A protein surface that mixes oily and charged side chains asks two things of an antibody at once: close nonpolar packing, and polar partners for any charges that get covered along the way. The target here, a STAS domain-containing protein from an unclassified Amycolatopsis, posed that problem with a site made of hydrophobic helix faces, exposed arginines and a loop carrying both acidic and aromatic residues.

The target sequence: MARSFKNIDTSGRSSLAVETRHPRPGQALVMVGGEVDLATAPRLADEVNALCRTPHHSVVVDLSGVNFLSVRGIAVLLSLQRHCREASTELSLIFSPAVRRILERLDSSEFFATSELLRPAPMRTGPSCRA

The starting antibody Fv: VH: QVQLVQSGAEVKKPGSSVKVSCKASGYNIKNSRMHWVRQAPGQGLEWIGYILLIVDYTEYNQKFKDKATITADESTNTAYMELSSLRSEDTAVYYCARLGRKYSYWGQGTLVTVSS VL: DIQMTQSPSTLSASVGDRVTITCSASSSRVTVHWYQQKPGKAPKLLIYTNSNRASGVPARFSGSGSGTEFTLTISSLQPDDFATYYCHQSRYGIATFGQGTKVEVK

All structures and binding effects described here were computed, and none was measured. Residues are numbered sequentially along each chain, without a standard antibody scheme. Each variant was built on the best design so far, the baseline, and compared with it.

In the starting model, CDR-H2 lay against the target helix running from V71 to R85. CDR-H1 and CDR-H3 met the loop around target D107, while CDR-L3 reached target R85, F111 and A113.

The first variant was VL T31Y, at a CDR-L1 threonine with no stable contact to the target. The model returned essentially unaltered binding. The tyrosine packed against target L117 and hydrogen-bonded to its backbone, and VL S90 picked up a hydrogen bond to target E110. Contacts at this edge of the site apparently added little, and the mutation was not kept.

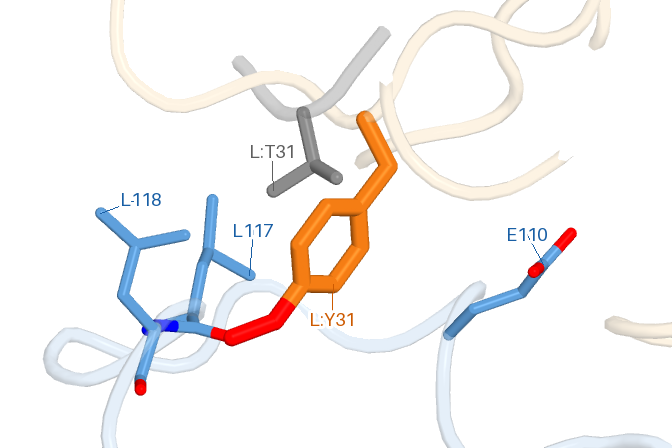
VL T31Y near target E110, L117 and L118, with the old side chain in gray, the new one in orange and target residues in blue. Only one of the repeated predictions is pictured each time, with dashes for its possible hydrogen bonds; the discussion ignores those that don't recur across predictions.

VL I94T changed a CDR-L3 isoleucine that rested against target R85. The computed verdict was unfavorable. Threonine still touched R85, and new contacts appeared from VH Y50 to target F111 and from VL T49 to target E110, without making up the difference. An arginine has a long hydrocarbon stem, which the larger, nonpolar isoleucine probably covered better.

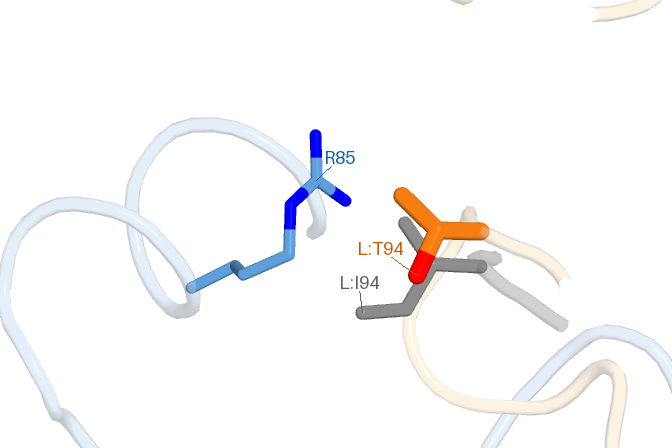
VL I94T beside target R85.

VL G93L put a side chain on the neighboring glycine, whose backbone hydrogen-bonded to the backbone of target F111. Predicted affinity fell sharply. Leucine packed on F111, but the backbone bond was gone, and VL Y92 lost both its backbone bond to target R85 and its packing on A113. Glycine likely allowed a close approach or a loop shape that leucine could not match.

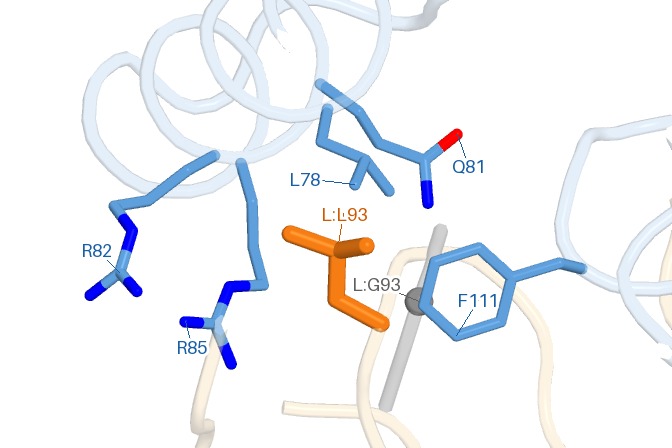
VL G93L among target L78, Q81, R82, R85 and F111.

In CDR-L1, VL R29P replaced an arginine that packed against target E90 and formed a salt bridge with it. Modelled binding came out about the same. Proline made no lasting contact, which suggests that the salt bridge was worth little, as is common for ion pairs exposed to water. The baseline kept its arginine.

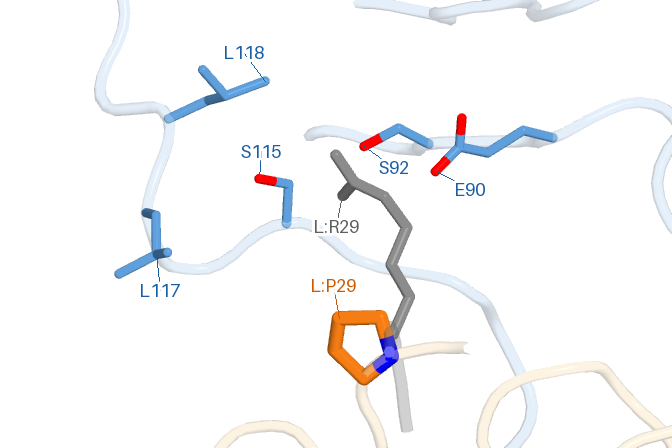
VL R29P with target E90, S92, S115, L117 and L118.

VL R29F swapped that same partner of target E90 for an aromatic ring. The prediction was unfavorable. Phenylalanine packed against target L118 instead. Since proline had given up the salt bridge at no clear cost, the ring itself may have been awkward to accommodate, though the contacts do not settle the cause.

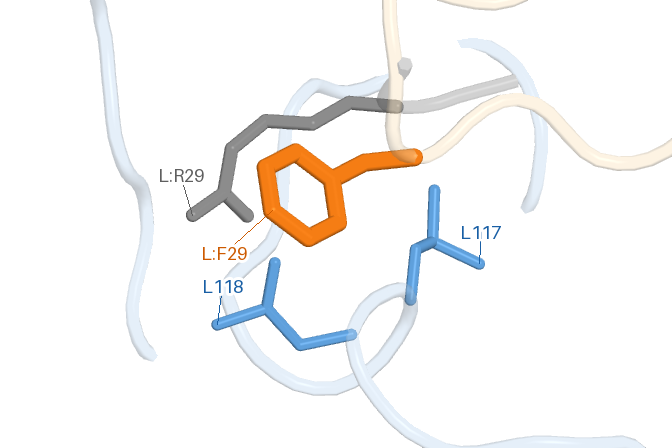
VL R29F near target L117 and L118, with the old binder superimposed on the new pose.

VL S90T added a methyl group to a CDR-L3 serine that sat against target F111. Predicted affinity improved. Threonine kept the F111 contact and made a hydrogen bond to the backbone of target E110. Its branched side chain may have held the hydroxyl in a useful orientation while fitting more snugly against the ring. This variant became the baseline.

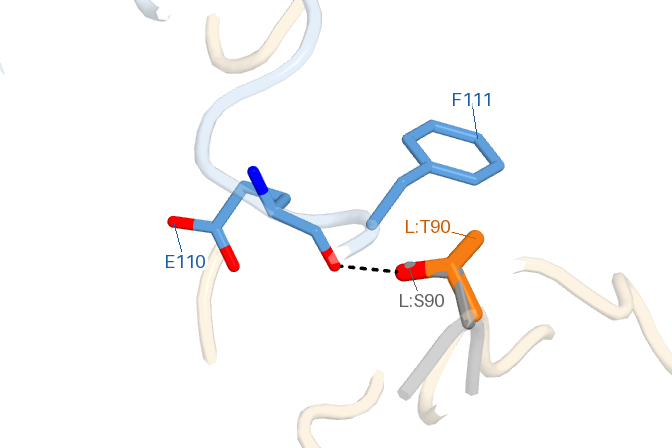
VL S90T beside target E110 and F111.

VH R98F altered the CDR-H3 arginine that formed a salt bridge with target D107. The model indicated severely impaired binding. Phenylalanine found no stable partner, and CDR-H1 suffered too: VH S32 lost its hydrogen bond to target D107, VH R33 its packing on S108, and VH H35 its packing on F111. This ion pair seemed to support a wider network.

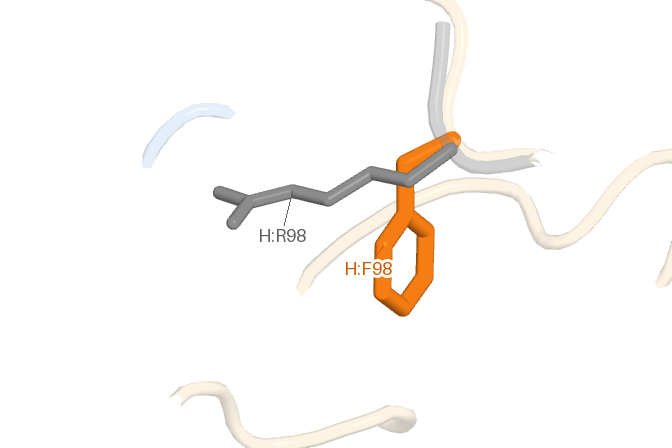
VH R98F, with the old binder superimposed on the new pose and no target residue near enough to draw.

VH Y57W exchanged aromatics in CDR-H2, where the tyrosine packed on target L78 and R82 and hydrogen-bonded to R82. The computed call was favorable. Tryptophan gave up the hydrogen bond but kept the packing and extended it to target S79. Covering more of the helix with a broad, flat ring was apparently worth more than the polar contact. The mutation joined VL S90T in the baseline.

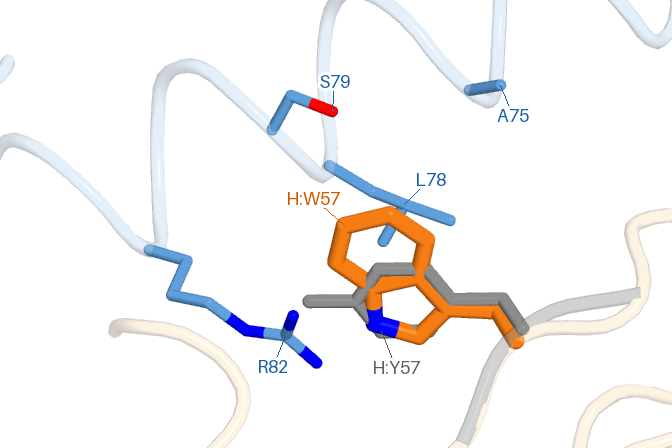
VH Y57W against target A75, L78, S79 and R82.

VH W57M then replaced that tryptophan, which spanned target L78, S79 and R82, with a flexible chain. Predicted affinity dropped steeply. Methionine reached L78 and R82 but not S79. Packing was also lost between VH H35 and target F111, VH V55 and target I74, and VL Y92 and target L91. Hydrophobicity alone was evidently not enough, and a large rigid ring may have helped seat the rest of the interface.

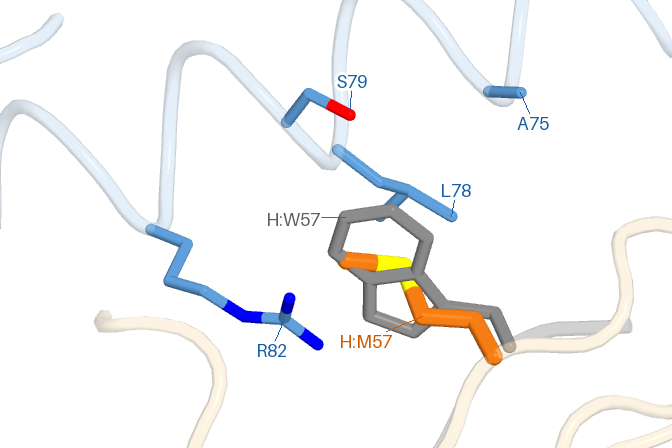
VH W57M against target A75, L78, S79 and R82.

VL Y92T shortened a well-connected CDR-L3 residue. The tyrosine packed on target Q81, R85, L91 and A113, hydrogen-bonded to the backbone of L91, and used its own backbone to bond to R85. The model showed little change in binding. Threonine retained only the backbone bond to R85, so the ring's contacts seemed to contribute less than their extent suggested.

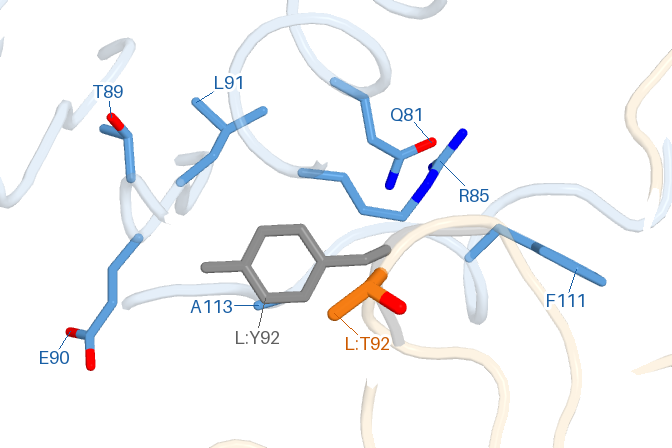
VL Y92T amid target Q81, R85, L91, F111 and A113.

VL Y92A cut the same tyrosine, with its contacts from target Q81 to A113, down to a methyl group. The prediction was again neutral. Alanine packed on target R85 and kept the backbone bond to it, while VH Y50 gained packing on target F111. Both substitutions fit the idea that the main chain mattered more here than the side chain. Neither displaced tyrosine from the baseline.

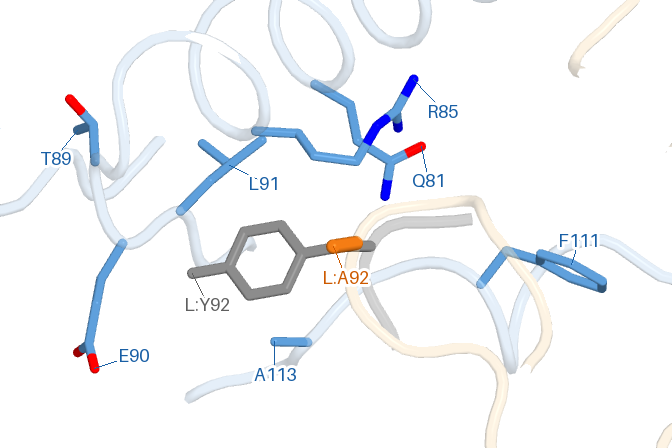
VL Y92A amid target Q81, R85, L91, F111 and A113.

VH L99H changed a CDR-H3 leucine that only grazed target D107 and F111. Predicted affinity was about level. Histidine merely brushed D107, so neither side chain seemed close enough to matter much, and leucine stayed.

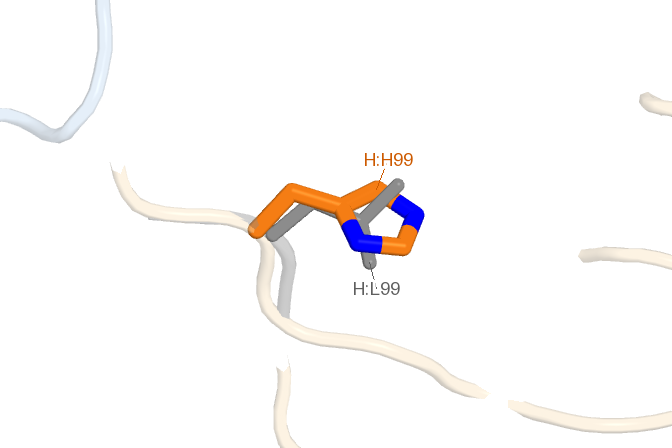
VH L99H, with no target residue near enough to draw.

VH H35T replaced a CDR-H1 histidine that packed on target F111. Modelled binding was largely unaltered. Threonine had no stable target contact, and VH R33 lost its hydrogen bond and packing with target S108, but VH Y50 now touched F111. That ring may have compensated for the missing histidine. The baseline stood.

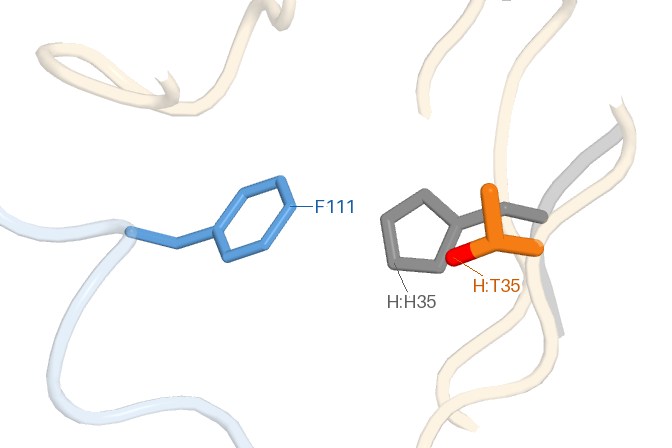
VH H35T near target F111.

VH R98D reversed the charge of the arginine paired with target D107. The computed call was strongly unfavorable. Aspartate made no stable contact. VH S32 and VH Y103 lost contacts with D107, and VH R101 lost its salt bridge to target E104. New hydrogen bonds from VL H33 and VL T49 to target E110, and packing of VH Y50 on target F111, did not rescue it. Repulsion may have contributed, but neutral phenylalanine had also fared badly, making loss of the arginine the likeliest shared cause.

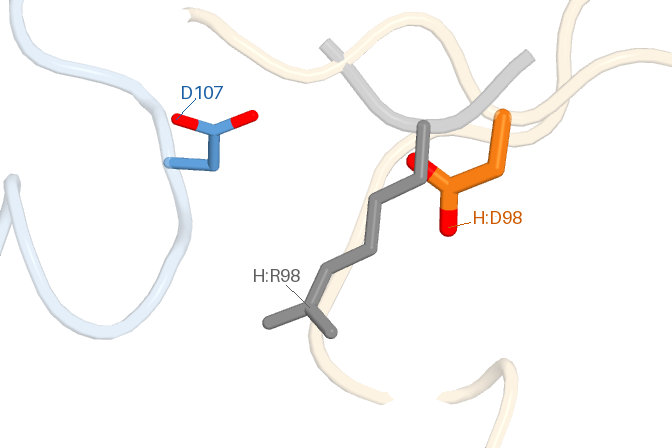
VH R98D and target D107.

VH V55Q put a longer, polar side chain in place of a CDR-H2 valine nestled against target V71, I74 and A75. Predicted affinity was greatly reduced. Glutamine packed on target A75 and L78 and hydrogen-bonded to S79 and the A75 backbone, but the antibody shifted its pose. VH R33 gained a salt bridge to target E110, while it and VH H35 left target F111 and VH I54 left target L106. The new polar contacts were probably poor compensation for a compact hydrophobic fit.

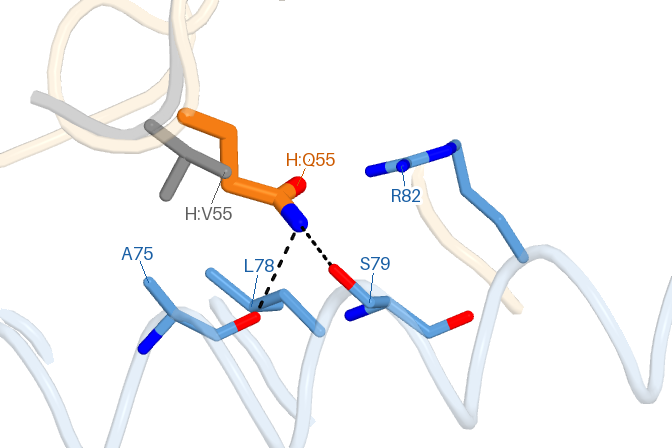
VH V55Q near target A75, L78, S79 and R82, with the old binder superimposed on the new pose.

VH N31D introduced a negative charge at a CDR-H1 asparagine that made only glancing contact with target R105 and L106. The model gave much the same binding. Aspartate remained just as marginal and formed no salt bridge with R105, presumably being too loosely engaged to use its charge. It was not carried forward.

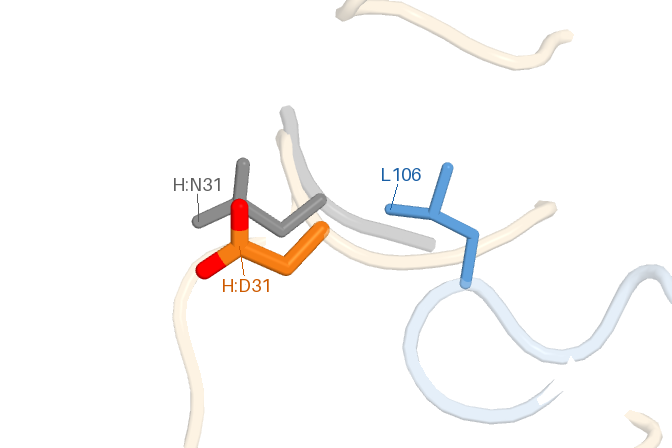
VH N31D near target L106.

VH R33Y replaced a CDR-H1 arginine that packed on target S108 and F111 and hydrogen-bonded to S108. The prediction was strongly unfavorable. Tyrosine reproduced those contacts and added packing on target D107, while VH Y103 lost its own packing there. The contacts alone hardly explain so large a drop. One possibility is that the arginine's positive charge mattered beside the acidic target residues D107 and E110.

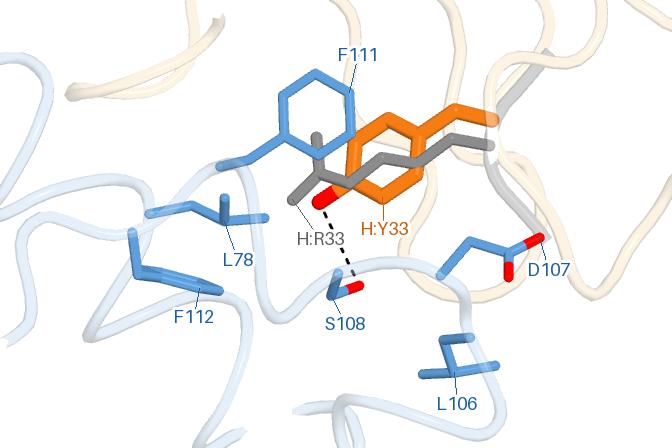
VH R33Y among target L106, D107, S108 and F111.

The best design overall was VL S90T + VH Y57W. Its predicted binding was far better than that of the starting antibody, and its interface was modelled with confidence.

Its sequence: VH: QVQLVQSGAEVKKPGSSVKVSCKASGYNIKNSRMHWVRQAPGQGLEWIGYILLIVDWTEYNQKFKDKATITADESTNTAYMELSSLRSEDTAVYYCARLGRKYSYWGQGTLVTVSS VL: DIQMTQSPSTLSASVGDRVTITCSASSSRVTVHWYQQKPGKAPKLLIYTNSNRASGVPARFSGSGSGTEFTLTISSLQPDDFATYYCHQTRYGIATFGQGTKVEVK

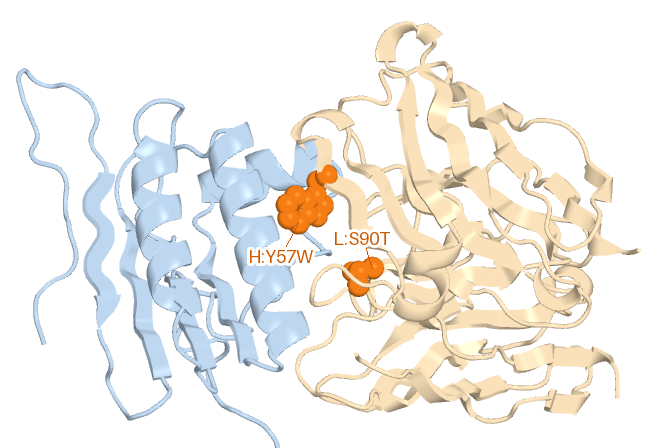
The whole final complex, with the target in pale blue, the binder in pale orange and the side chains that differ from the start as orange spheres.

Along the target helix, the predictions favor a compact hydrophobic residue at VH 55, against V71, I74 and A75, and a large aromatic at VH 57, across L78, S79 and R82. Tryptophan was the best of those tried there. At the acidic loop they favor arginine at VH 98, paired with target D107, and arginine at VH 33, beside target S108 and F111. In CDR-L3 they favor threonine at VL 90 against target E110 and F111, glycine at VL 93 for the backbone bond to F111, and isoleucine at VL 94 against target R85.

The side chains at VL 31, VL 92, VH 31, VH 35 and VH 99 tolerated the substitutions tried, with no clear predicted gain, and VL 29 accepted proline but not phenylalanine. The models argue against removing either key arginine, putting bulk on the CDR-L3 glycine, trading the VH 57 ring for a flexible chain, or making VH 55 or VL 94 polar. They also favor protecting the central fit over collecting contacts, since several variants gained hydrogen bonds and were still predicted to bind no better, or much worse.